Q: What are the sequences, and how does the starting design sit on its target?

Target, a DUF3717 domain-containing protein from Burkholderia: MESRIWTIGDIEQAINIWRARHASTEDGVLCKQARILAVPYTHMFLAGHESIDAAALSAEELDALKNALEPPSENRSE

Starting binder, a 116-residue nanobody: EVKLVESGGGLVQPGGSLRLSCAASGSIFLLFAMGWYRQTPGKQRDLVADILLLGSARYGDSVKGRFTISRDNTKNTVYLQMNSLKPEDTAVYYCYGVDLLNEDYWGQGTQVTVSS

Here is the predicted structure of the unmutated complex.
């Protein structure tokens, strides 16, 4: 399992990237990925936590973060 | 029950300024995102601005540089400072919010009219 520390600022940036990608969606104003990331973002804000270990995030949360901030450098592995 | 209450709309001349406020009341403690959308007759609602808990803001292209959004988390209130207003800014402005349970809330709308 990859171990990495994400900041609350990283999560906020990812939310903003997803919102820019999906300005209009079938799920209303906010797309699915932005809504998924809202949960850890808000919990960290309320708890005063500046960072979180990737292991504490759900698979969906981590996928949404990585897709926004660390897109695949290549679509195919050679 | 959460209610969003807008204020600050009205009539202003081109080049003028208005400040919109929207307060969230009810049983909800904190809204993850708050902001403003606007709508003219016959068109879809367009993003004007929104702002997240840490103060990260985004703006629609047509208002960037002229409008400033801010929020007061202790009052669950969002503000929109609108400067250098143009006739094209005439619309009904709707306050918008999303809570921790991913529920969306909309205000009833406030009319902003920019006309000489």
């Amino acid at each position: 399992m990859e171990s990495r520390i994400w900041t609350i600022g990283d999560i906020e940036q990812a939310i903003n990237i997803w919102r820019a990608r999906h300005a209009s969606t079938e799920d209303g104003v906010l797309c699915k990925q932005a809504r998924i990331l809202a949960v850890p973002y808000t919990h960290m804000f309320l708890a005063g936590h500046e960072s979180i270990d990737a292991a504490a995030l759900s698979a969906e949360e981590l996928d949404a973060l990585k897709n926004a901030l660390e897109p695949p450098s290549e679509n195919r592995s050679e | 029950e959460v209610k969003l209450v807008e204020s600050g709309g009205g009539l202003v001349q081109p080049g003028g300024s208005l400040r919109l406020s929207c307060a969230a009341s009810g049983s909800i403690f904190l809204l993850f995102a708050m902001g403003w959308y606007r709508q003219t007759p016959g068109k879809q609602r367009d993003l004007v601005a929104d702002i997240l808990l840490l103060g990260s803001a985004r703006y629609g292209d047509s208002v960037k540089g002229r409008f400033t959004i801010s929020r007061d988390n202790t009052k669950n209130t969002v503000y929109l400072q609108m400067n250098s207003l143009k006739p094209e800014d005439t619309a009904v402005y709707y306050c918008y919010g999303v809570d921790l349970l991913n529920e969306d809330y909309w205000g009833q709308g406030t009319q902003v009219t920019v006309s000489s």

A: The structures are all computed, and each verdict on binding is a prediction from a modeled interface, not a measurement. Numbering runs sequentially along each chain, not by an antibody scheme.

The nanobody lies against a mostly helical surface. In CDR1, binder Leu30 touches target Phe45 and Leu46, while Phe32 meets target Ile15, Leu30, Ala38 and Tyr41. In CDR2, Leu52, Leu53 and Leu54 gather around target Tyr41, and Asp50 forms a salt bridge with target Arg19. CDR3 contributes another, from Asp104 to target Arg35. Binder Tyr37, Tyr96 and Trp106 rest on Val29 in a target loop.

Q: What does mutating the binder's Phe29 to Leu do?

A: It is predicted to be harmless, with no real gain, so the parent sequence, meaning the best design so far, stays. Either side chain at this CDR1 position only grazes target Leu46, which suggests the ring contributes little. Added contacts from binder Leu100 to target Ala38 and Val39 bring no evident benefit.

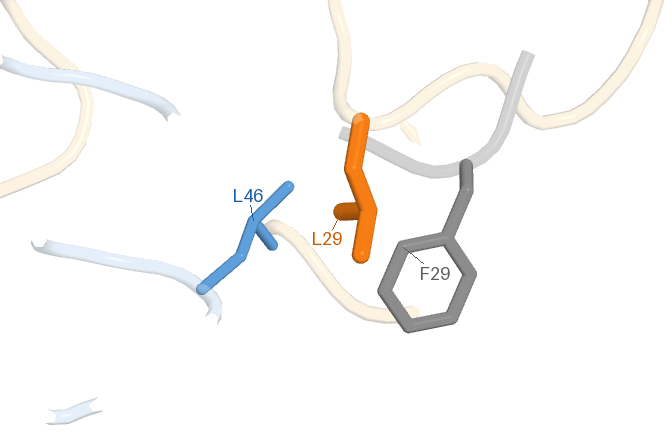
Phe29 to Leu beside target Leu46, with the old side chain in gray, the new one in orange and target residues in blue. Only one of the repeated predictions is pictured each time, with dashes for its possible hydrogen bonds; the text counts only contacts that most of the models share.

Q: And Leu52 to Arg, in CDR2?

A: Predicted affinity falls sharply, and the mutation is dropped. Leucine lies against target Ile15, Arg19 and Tyr41, whereas the arginine design has no reliable modeled placement. A long, charged side chain probably fits badly among these partly nonpolar neighbors.

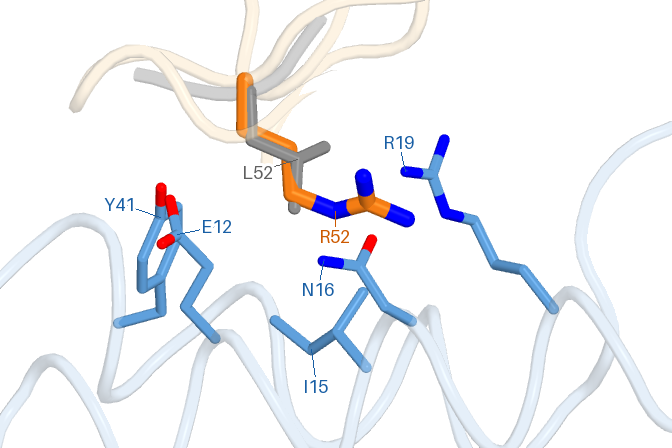
Leu52 to Arg, overlaid on the parent's pose, near target Ile15, Arg19 and Tyr41.

Q: How does Phe32 to Trp fare?

A: It is predicted to be helpful, and this design becomes the parent sequence. The larger CDR1 ring keeps target Ile15, Leu30 and Ala38, and trades Tyr41 for Ala34 and Arg35. It plausibly fills this largely hydrophobic patch more completely. Elsewhere, binder Tyr96 reaches target Leu30, and binder Gln44 reaches target Glu26.

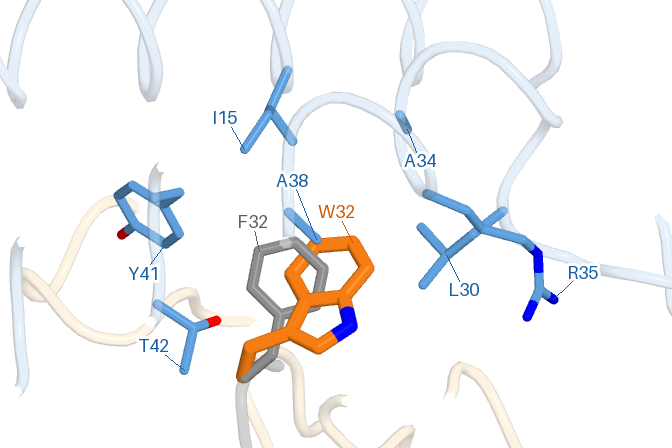
Phe32 to Trp among target Ile15, Leu30, Ala34, Arg35, Ala38 and Tyr41.

Q: What about Leu52 to Ile?

A: Predicted affinity holds steady, and the parent sequence keeps leucine. In this parent, leucine touches target Glu12, Ile15, Arg19 and Tyr41. Isoleucine retains all but Arg19, which binder Asp50 now presses against. A branched hydrophobic side chain of the same size seems to do the same job.

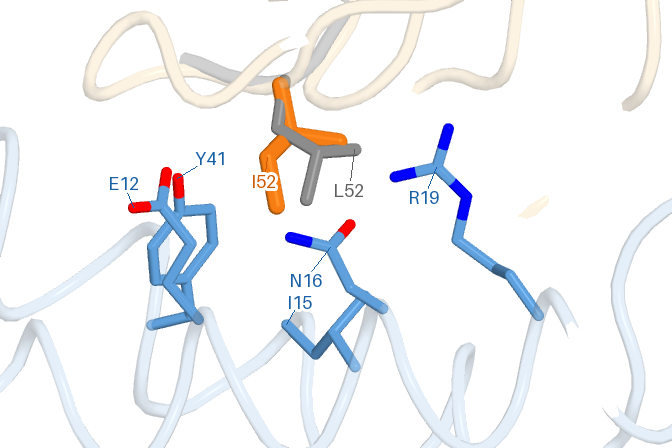
Leu52 to Ile near target Glu12, Ile15, Arg19 and Tyr41.

Q: What if Leu53 to Pro comes together with Arg58 to Asn?

A: The pair is predicted to be harmful and is not kept. Proline still meets target Tyr41 and Phe45, but loses Thr42 and the backbone hydrogen bond to Tyr41; it has no amide hydrogen to donate. Arg58 rests against target Arg19 and hydrogen bonds to its backbone despite their like charges, while asparagine only skims that area. Either CDR2 mutation could be responsible.

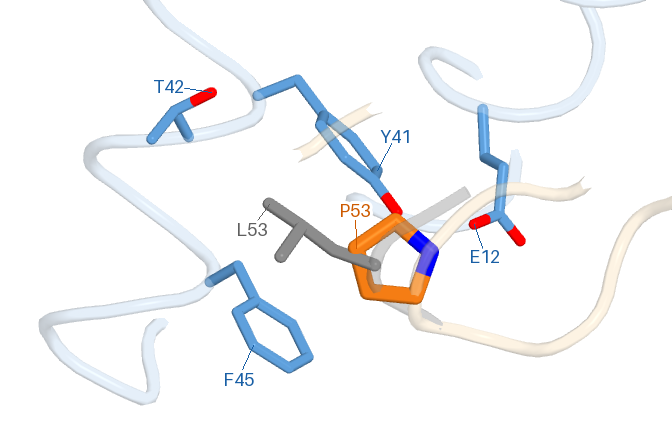
Leu53 to Pro beside target Tyr41, Thr42 and Phe45.

Q: How does Leu54 to Asn compare with the parent sequence?

A: Predicted affinity decreases, so leucine stays. This CDR2 leucine lies against target Ile8, Glu12, Tyr41 and Phe45. Asparagine preserves the backbone hydrogen bond to Tyr41 and adds side-chain hydrogen bonds to Glu12 and Tyr41, but no longer reaches Ile8 or Phe45. The polar gains apparently fail to repay the lost hydrophobic contact.

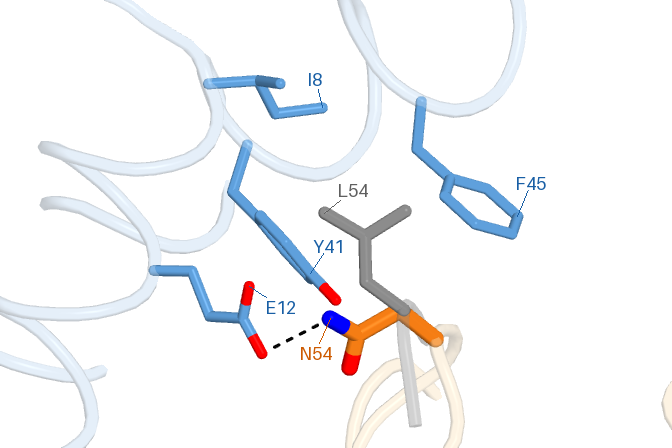
Leu54 to Asn with target Ile8, Glu12, Tyr41 and Phe45.

Q: And Leu54 to Phe?

A: This mutation is predicted to be harmful and is set aside. The ring keeps target Ile8, Tyr41 and Phe45 but leaves Glu12. Farther away, binder Trp32 loses target Ala34 and binder Tyr37 loses target Val29, although binder Asn73 gains target Phe45. A rigid ring may nudge the nanobody out of its preferred position.

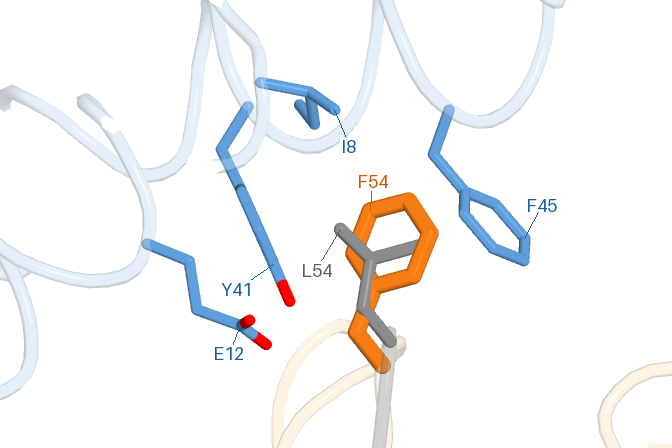
Leu54 to Phe with target Ile8, Glu12, Tyr41 and Phe45.

Q: What happens with Leu52 to Met?

A: Predicted affinity falls, and the parent sequence stands. Methionine touches target Glu12, Ile15 and Tyr41 and gives up Arg19. The tolerated isoleucine has those same partners, so they don't explain the difference. Perhaps a compact, branched shape suits the site better than a flexible chain.

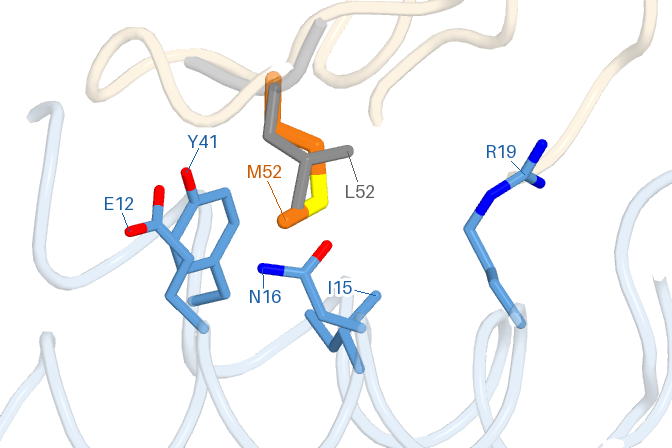
Leu52 to Met near target Glu12, Ile15, Arg19 and Tyr41.

Q: What comes of combining Ala33 to Tyr, Leu52 to Glu and Leu53 to His?

A: The combination is predicted to be very harmful and is discarded. In the parent, Ala33 of CDR1 just brushes target Leu30, while both leucines lie against target Tyr41. The new design cannot be placed with confidence. Added bulk at 33 or polarity in CDR2 could be the cause, but this design can't separate them.

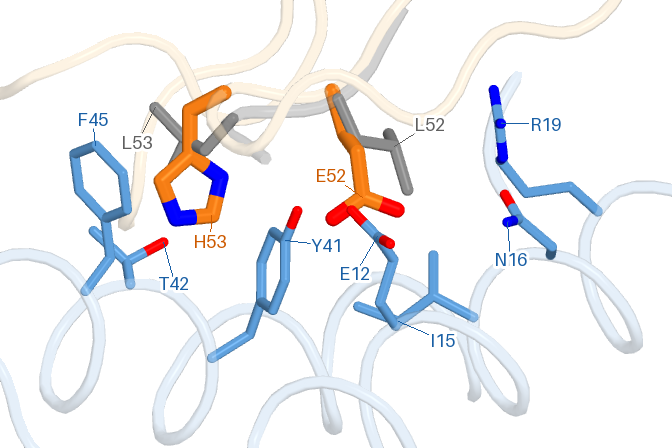
Leu52 to Glu and Leu53 to His, overlaid on the parent's pose, near target Ile15, Arg19, Tyr41 and Phe45.

Q: And Leu52 to Arg with Leu53 to Met?

A: Predicted affinity drops steeply, so neither is carried forward. The leucines normally cover the target from Ile15 and Arg19 across to Tyr41 and Phe45, but no trustworthy complex emerges here. Arg52 alone has a similar effect in the starting design, so little can be inferred about Met53.

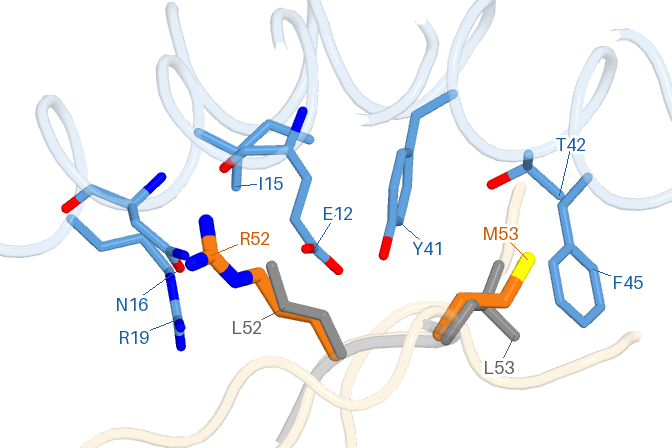
Leu52 to Arg and Leu53 to Met, overlaid on the parent's pose, near target Ile15, Arg19, Tyr41 and Phe45.

Q: What does Val98 to Pro do in CDR3?

A: It is predicted to be harmless but no improvement, and valine stays. Proline, also small and nonpolar, keeps the contact with target Leu30. Binder Leu100 gains target Ala38 and Val39, while binder Asn102 loses its contact and backbone hydrogen bond with target Arg35. These shifts may roughly cancel.

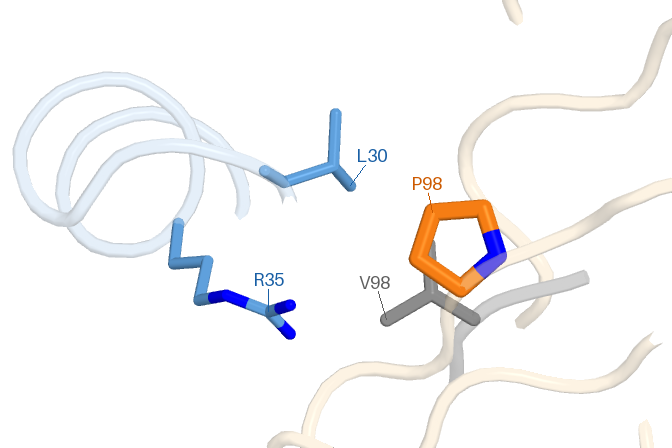
Val98 to Pro near target Leu30 and Arg35.

Q: What about Leu52 to Glu on its own?

A: Predicted affinity decreases greatly, and the mutation is rejected. Leucine's contacts give way to a design with no dependable pose. Although target Arg19 offers an opposite charge, a carboxylate would also sit near target Glu12 and hydrophobic Ile15. Since arginine fares badly too, the site appears to resist charge of either sign.

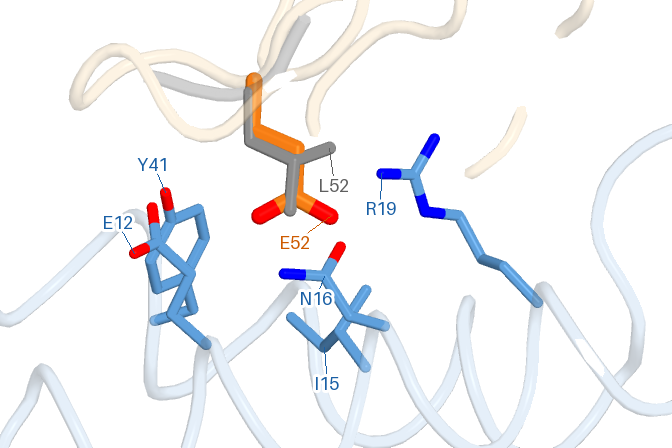
Leu52 to Glu, overlaid on the parent's pose, near target Glu12, Ile15, Arg19 and Tyr41.

Q: How does Leu54 to Arg turn out?

A: Predicted affinity rises, making this the new parent sequence. Arginine keeps leucine's contacts with target Ile8, Glu12, Tyr41 and Phe45, along with the backbone hydrogen bond to Tyr41, and adds a salt bridge to Glu12. Its flexible hydrocarbon stem probably stands in for leucine while its tip pairs with the acid, a combination neither asparagine nor phenylalanine offers. Binder Gln44 loses target Glu26, suggesting that contact is dispensable.

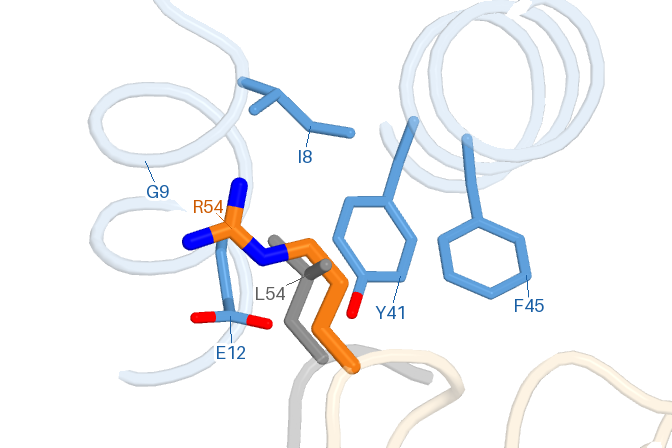
Leu54 to Arg with target Ile8, Gly9, Glu12, Tyr41 and Phe45.

Q: What about Leu53 to Thr, Leu100 to His and Asp104 to His together?

A: They are predicted to be strongly harmful, and none is kept. Thr53 holds target Phe45 but loses Tyr41 and Thr42. In CDR3, Leu100 lies on target Ala38, Val39 and Thr42, whereas histidine merely skims Thr42. His104 touches target Val29 in place of the salt bridge to Arg35. Hydrophobic and charge contacts weaken together, so no single mutation can be blamed.

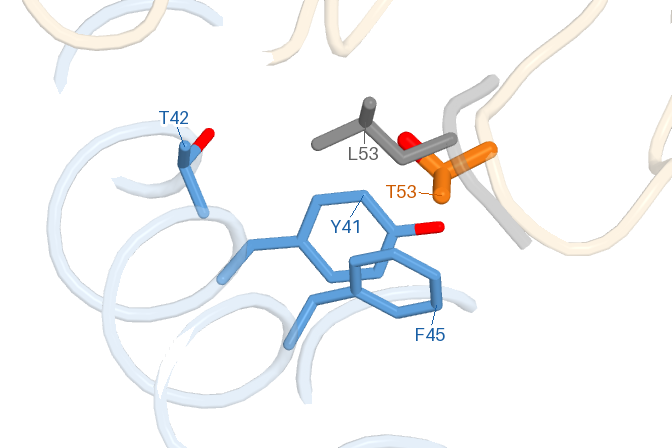
Leu53 to Thr beside target Tyr41, Thr42 and Phe45.

Q: And Ala33 to Leu with Asn102 to Trp?

A: Predicted affinity increases, and both join the parent sequence. Leu33 settles against target Leu30, which alanine hardly reaches. In CDR3, Asn102 touches only target Arg35, while tryptophan spreads across Lys32, Arg35 and Ile36. A broad ring suits the hydrocarbon portions of these side chains. The added packing seems to outweigh losses, including binder Arg58's hydrogen bond to target Arg19, though each mutation's share is unknown.

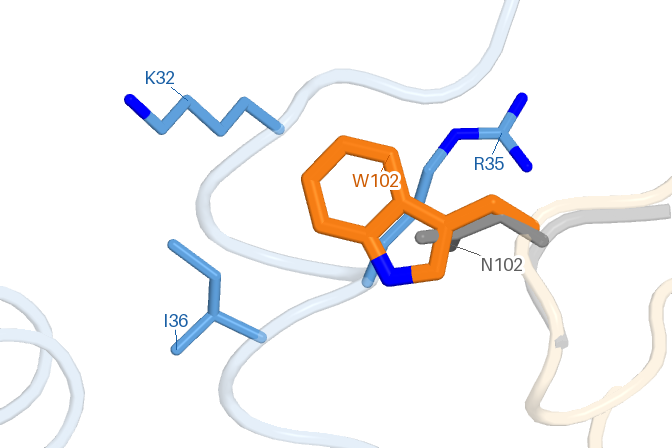
Asn102 to Trp beside target Lys32, Arg35 and Ile36.

Q: What is the effect of Asp50 to Pro, Leu53 to Val and Leu100 to Val?

A: This set is predicted to be harmful, leaving the parent sequence unchanged. Pro50 touches target Arg19 but cannot form aspartate's salt bridge, and binder Arg58 loses that arginine too. Val53 gives up target Thr42, and Val100 keeps Thr42 but loses target Ala38 and Val39. The missing charge pair is a plausible cause, but it is not isolated.

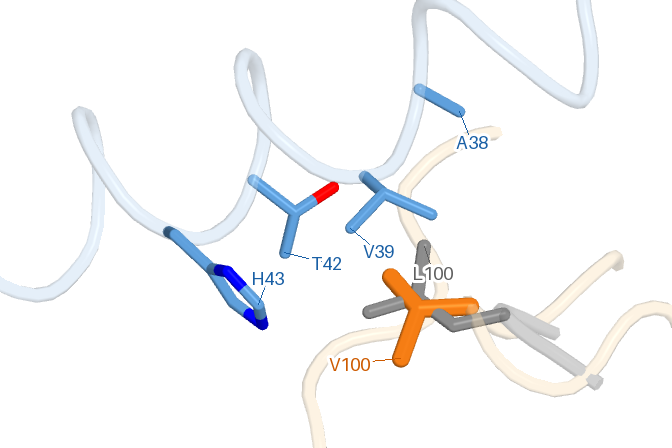
Leu100 to Val near target Ala38, Val39, Thr42 and His43.

Q: How about Ser56 to His, Val98 to Ala and Leu100 to Ala?

A: Together they are predicted to be helpful, and this design becomes the parent sequence. In CDR2, Ser56 touches target Glu12 and hydrogen bonds to Asn16, while histidine only brushes them. Ala98 nearly loses target Leu30, and Ala100 keeps only target Thr42. Binder Arg54 gains a hydrogen bond to the backbone of target Ile8, but the mostly reduced contacts don't readily explain the improvement, and no one mutation earns the credit.

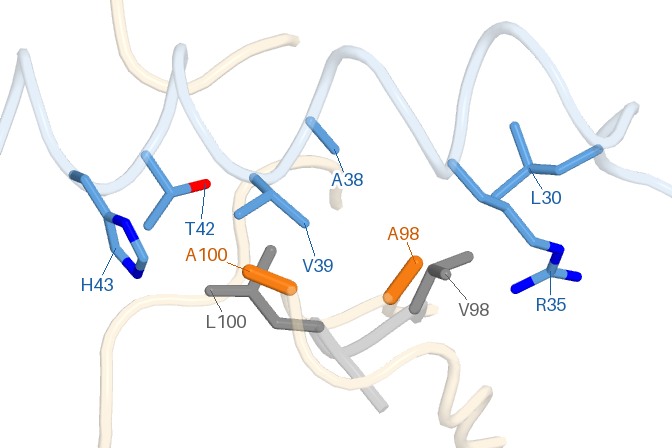
Val98 to Ala and Leu100 to Ala near target Leu30, Ala38, Val39 and Thr42.

Q: What do Leu33 to Tyr and Leu52 to Arg do?

A: Predicted affinity falls a long way, and both leucines stay. In the parent, Leu33 meets target Leu30 and Leu52 now touches only target Glu12, yet replacing them leaves the binding position uncertain. Arg52 may be enough to explain this, as every design containing it fares badly, so Tyr33 cannot be judged separately.

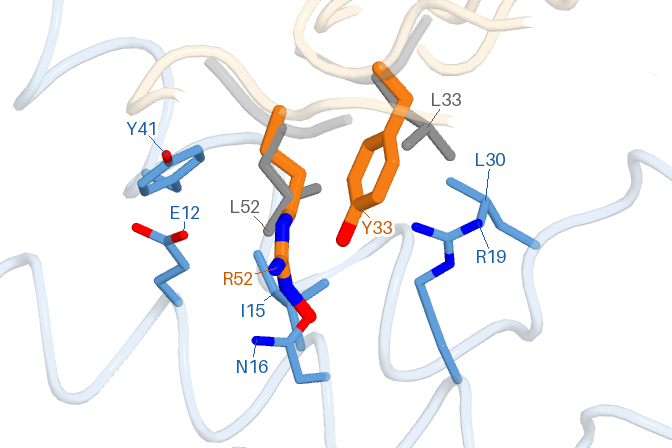
Leu33 to Tyr and Leu52 to Arg, overlaid on the parent's pose, near target Glu12, Ile15, Leu30 and Tyr41.

Q: And Trp32 to Asn?

A: It is predicted to be severely harmful and is not adopted. Tryptophan here spans target Ile15, Leu30, Ala38 and Tyr41, whereas asparagine yields no convincing complex. A small polar side chain likely leaves that patch unfilled, consistent with the earlier gain from enlarging phenylalanine.

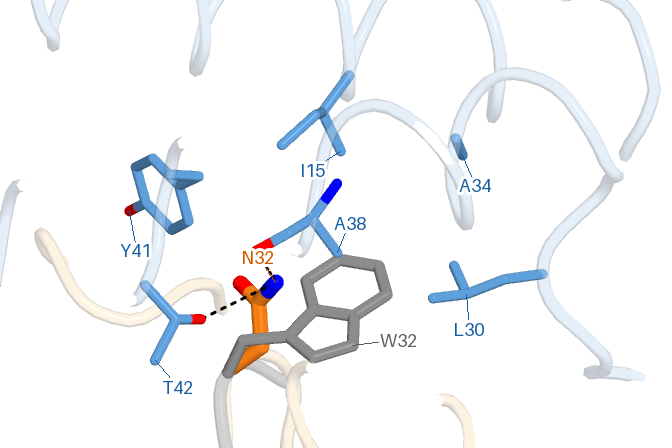
Trp32 to Asn near target Ile15, Leu30, Ala38 and Tyr41.

Q: Which design is best overall?

A: The one carrying Phe32 to Trp, Ala33 to Leu, Leu54 to Arg, Ser56 to His, Val98 to Ala, Leu100 to Ala and Asn102 to Trp. Its predicted affinity is far above the starting design's, and its interface is modeled with confidence.

Final binder: EVKLVESGGGLVQPGGSLRLSCAASGSIFLLWLMGWYRQTPGKQRDLVADILLRGHARYGDSVKGRFTISRDNTKNTVYLQMNSLKPEDTAVYYCYGADALWEDYWGQGTQVTVSS

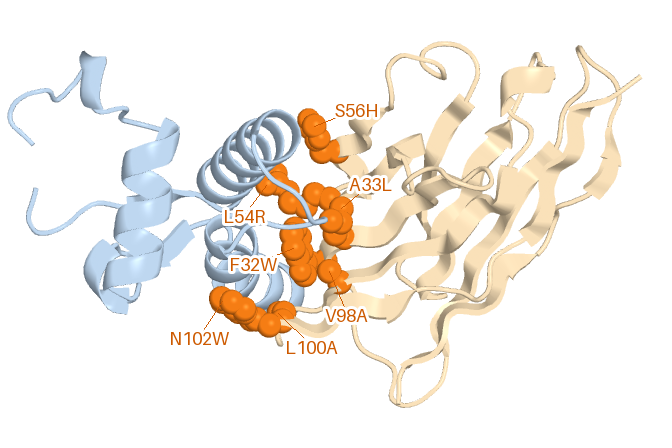
The whole final complex, with the target in pale blue, the binder in pale orange and side chains that differ from the start as orange spheres.

Q: What does this target want from a binder?

A: The predictions favor a large aromatic at binder position 32, over target Ile15, Leu30, Ala38 and Tyr41, and a branched hydrophobic residue at 52. At 54 they favor arginine, which packs against target Ile8, Glu12, Tyr41 and Phe45. Its tip finds a salt bridge to Glu12 when introduced and a hydrogen bond to the Ile8 backbone in the final model.

Leu33 on target Leu30 and Trp102 along target Lys32, Arg35 and Ile36 are favored as a pair, and alanines at 98 and 100 are favored alongside His56. Leu53 and the salt bridges from Asp50 to target Arg19 and Asp104 to target Arg35 look worth keeping, though they are only ever changed in combination. Binder Leu30 and the aromatics around target Val29 remain in the interface, untested.

The predictions argue against methionine and especially charge at 52, a small polar residue at 32, and asparagine or phenylalanine at 54. Polar contacts appear most useful here when the hydrophobic packing beside them is preserved.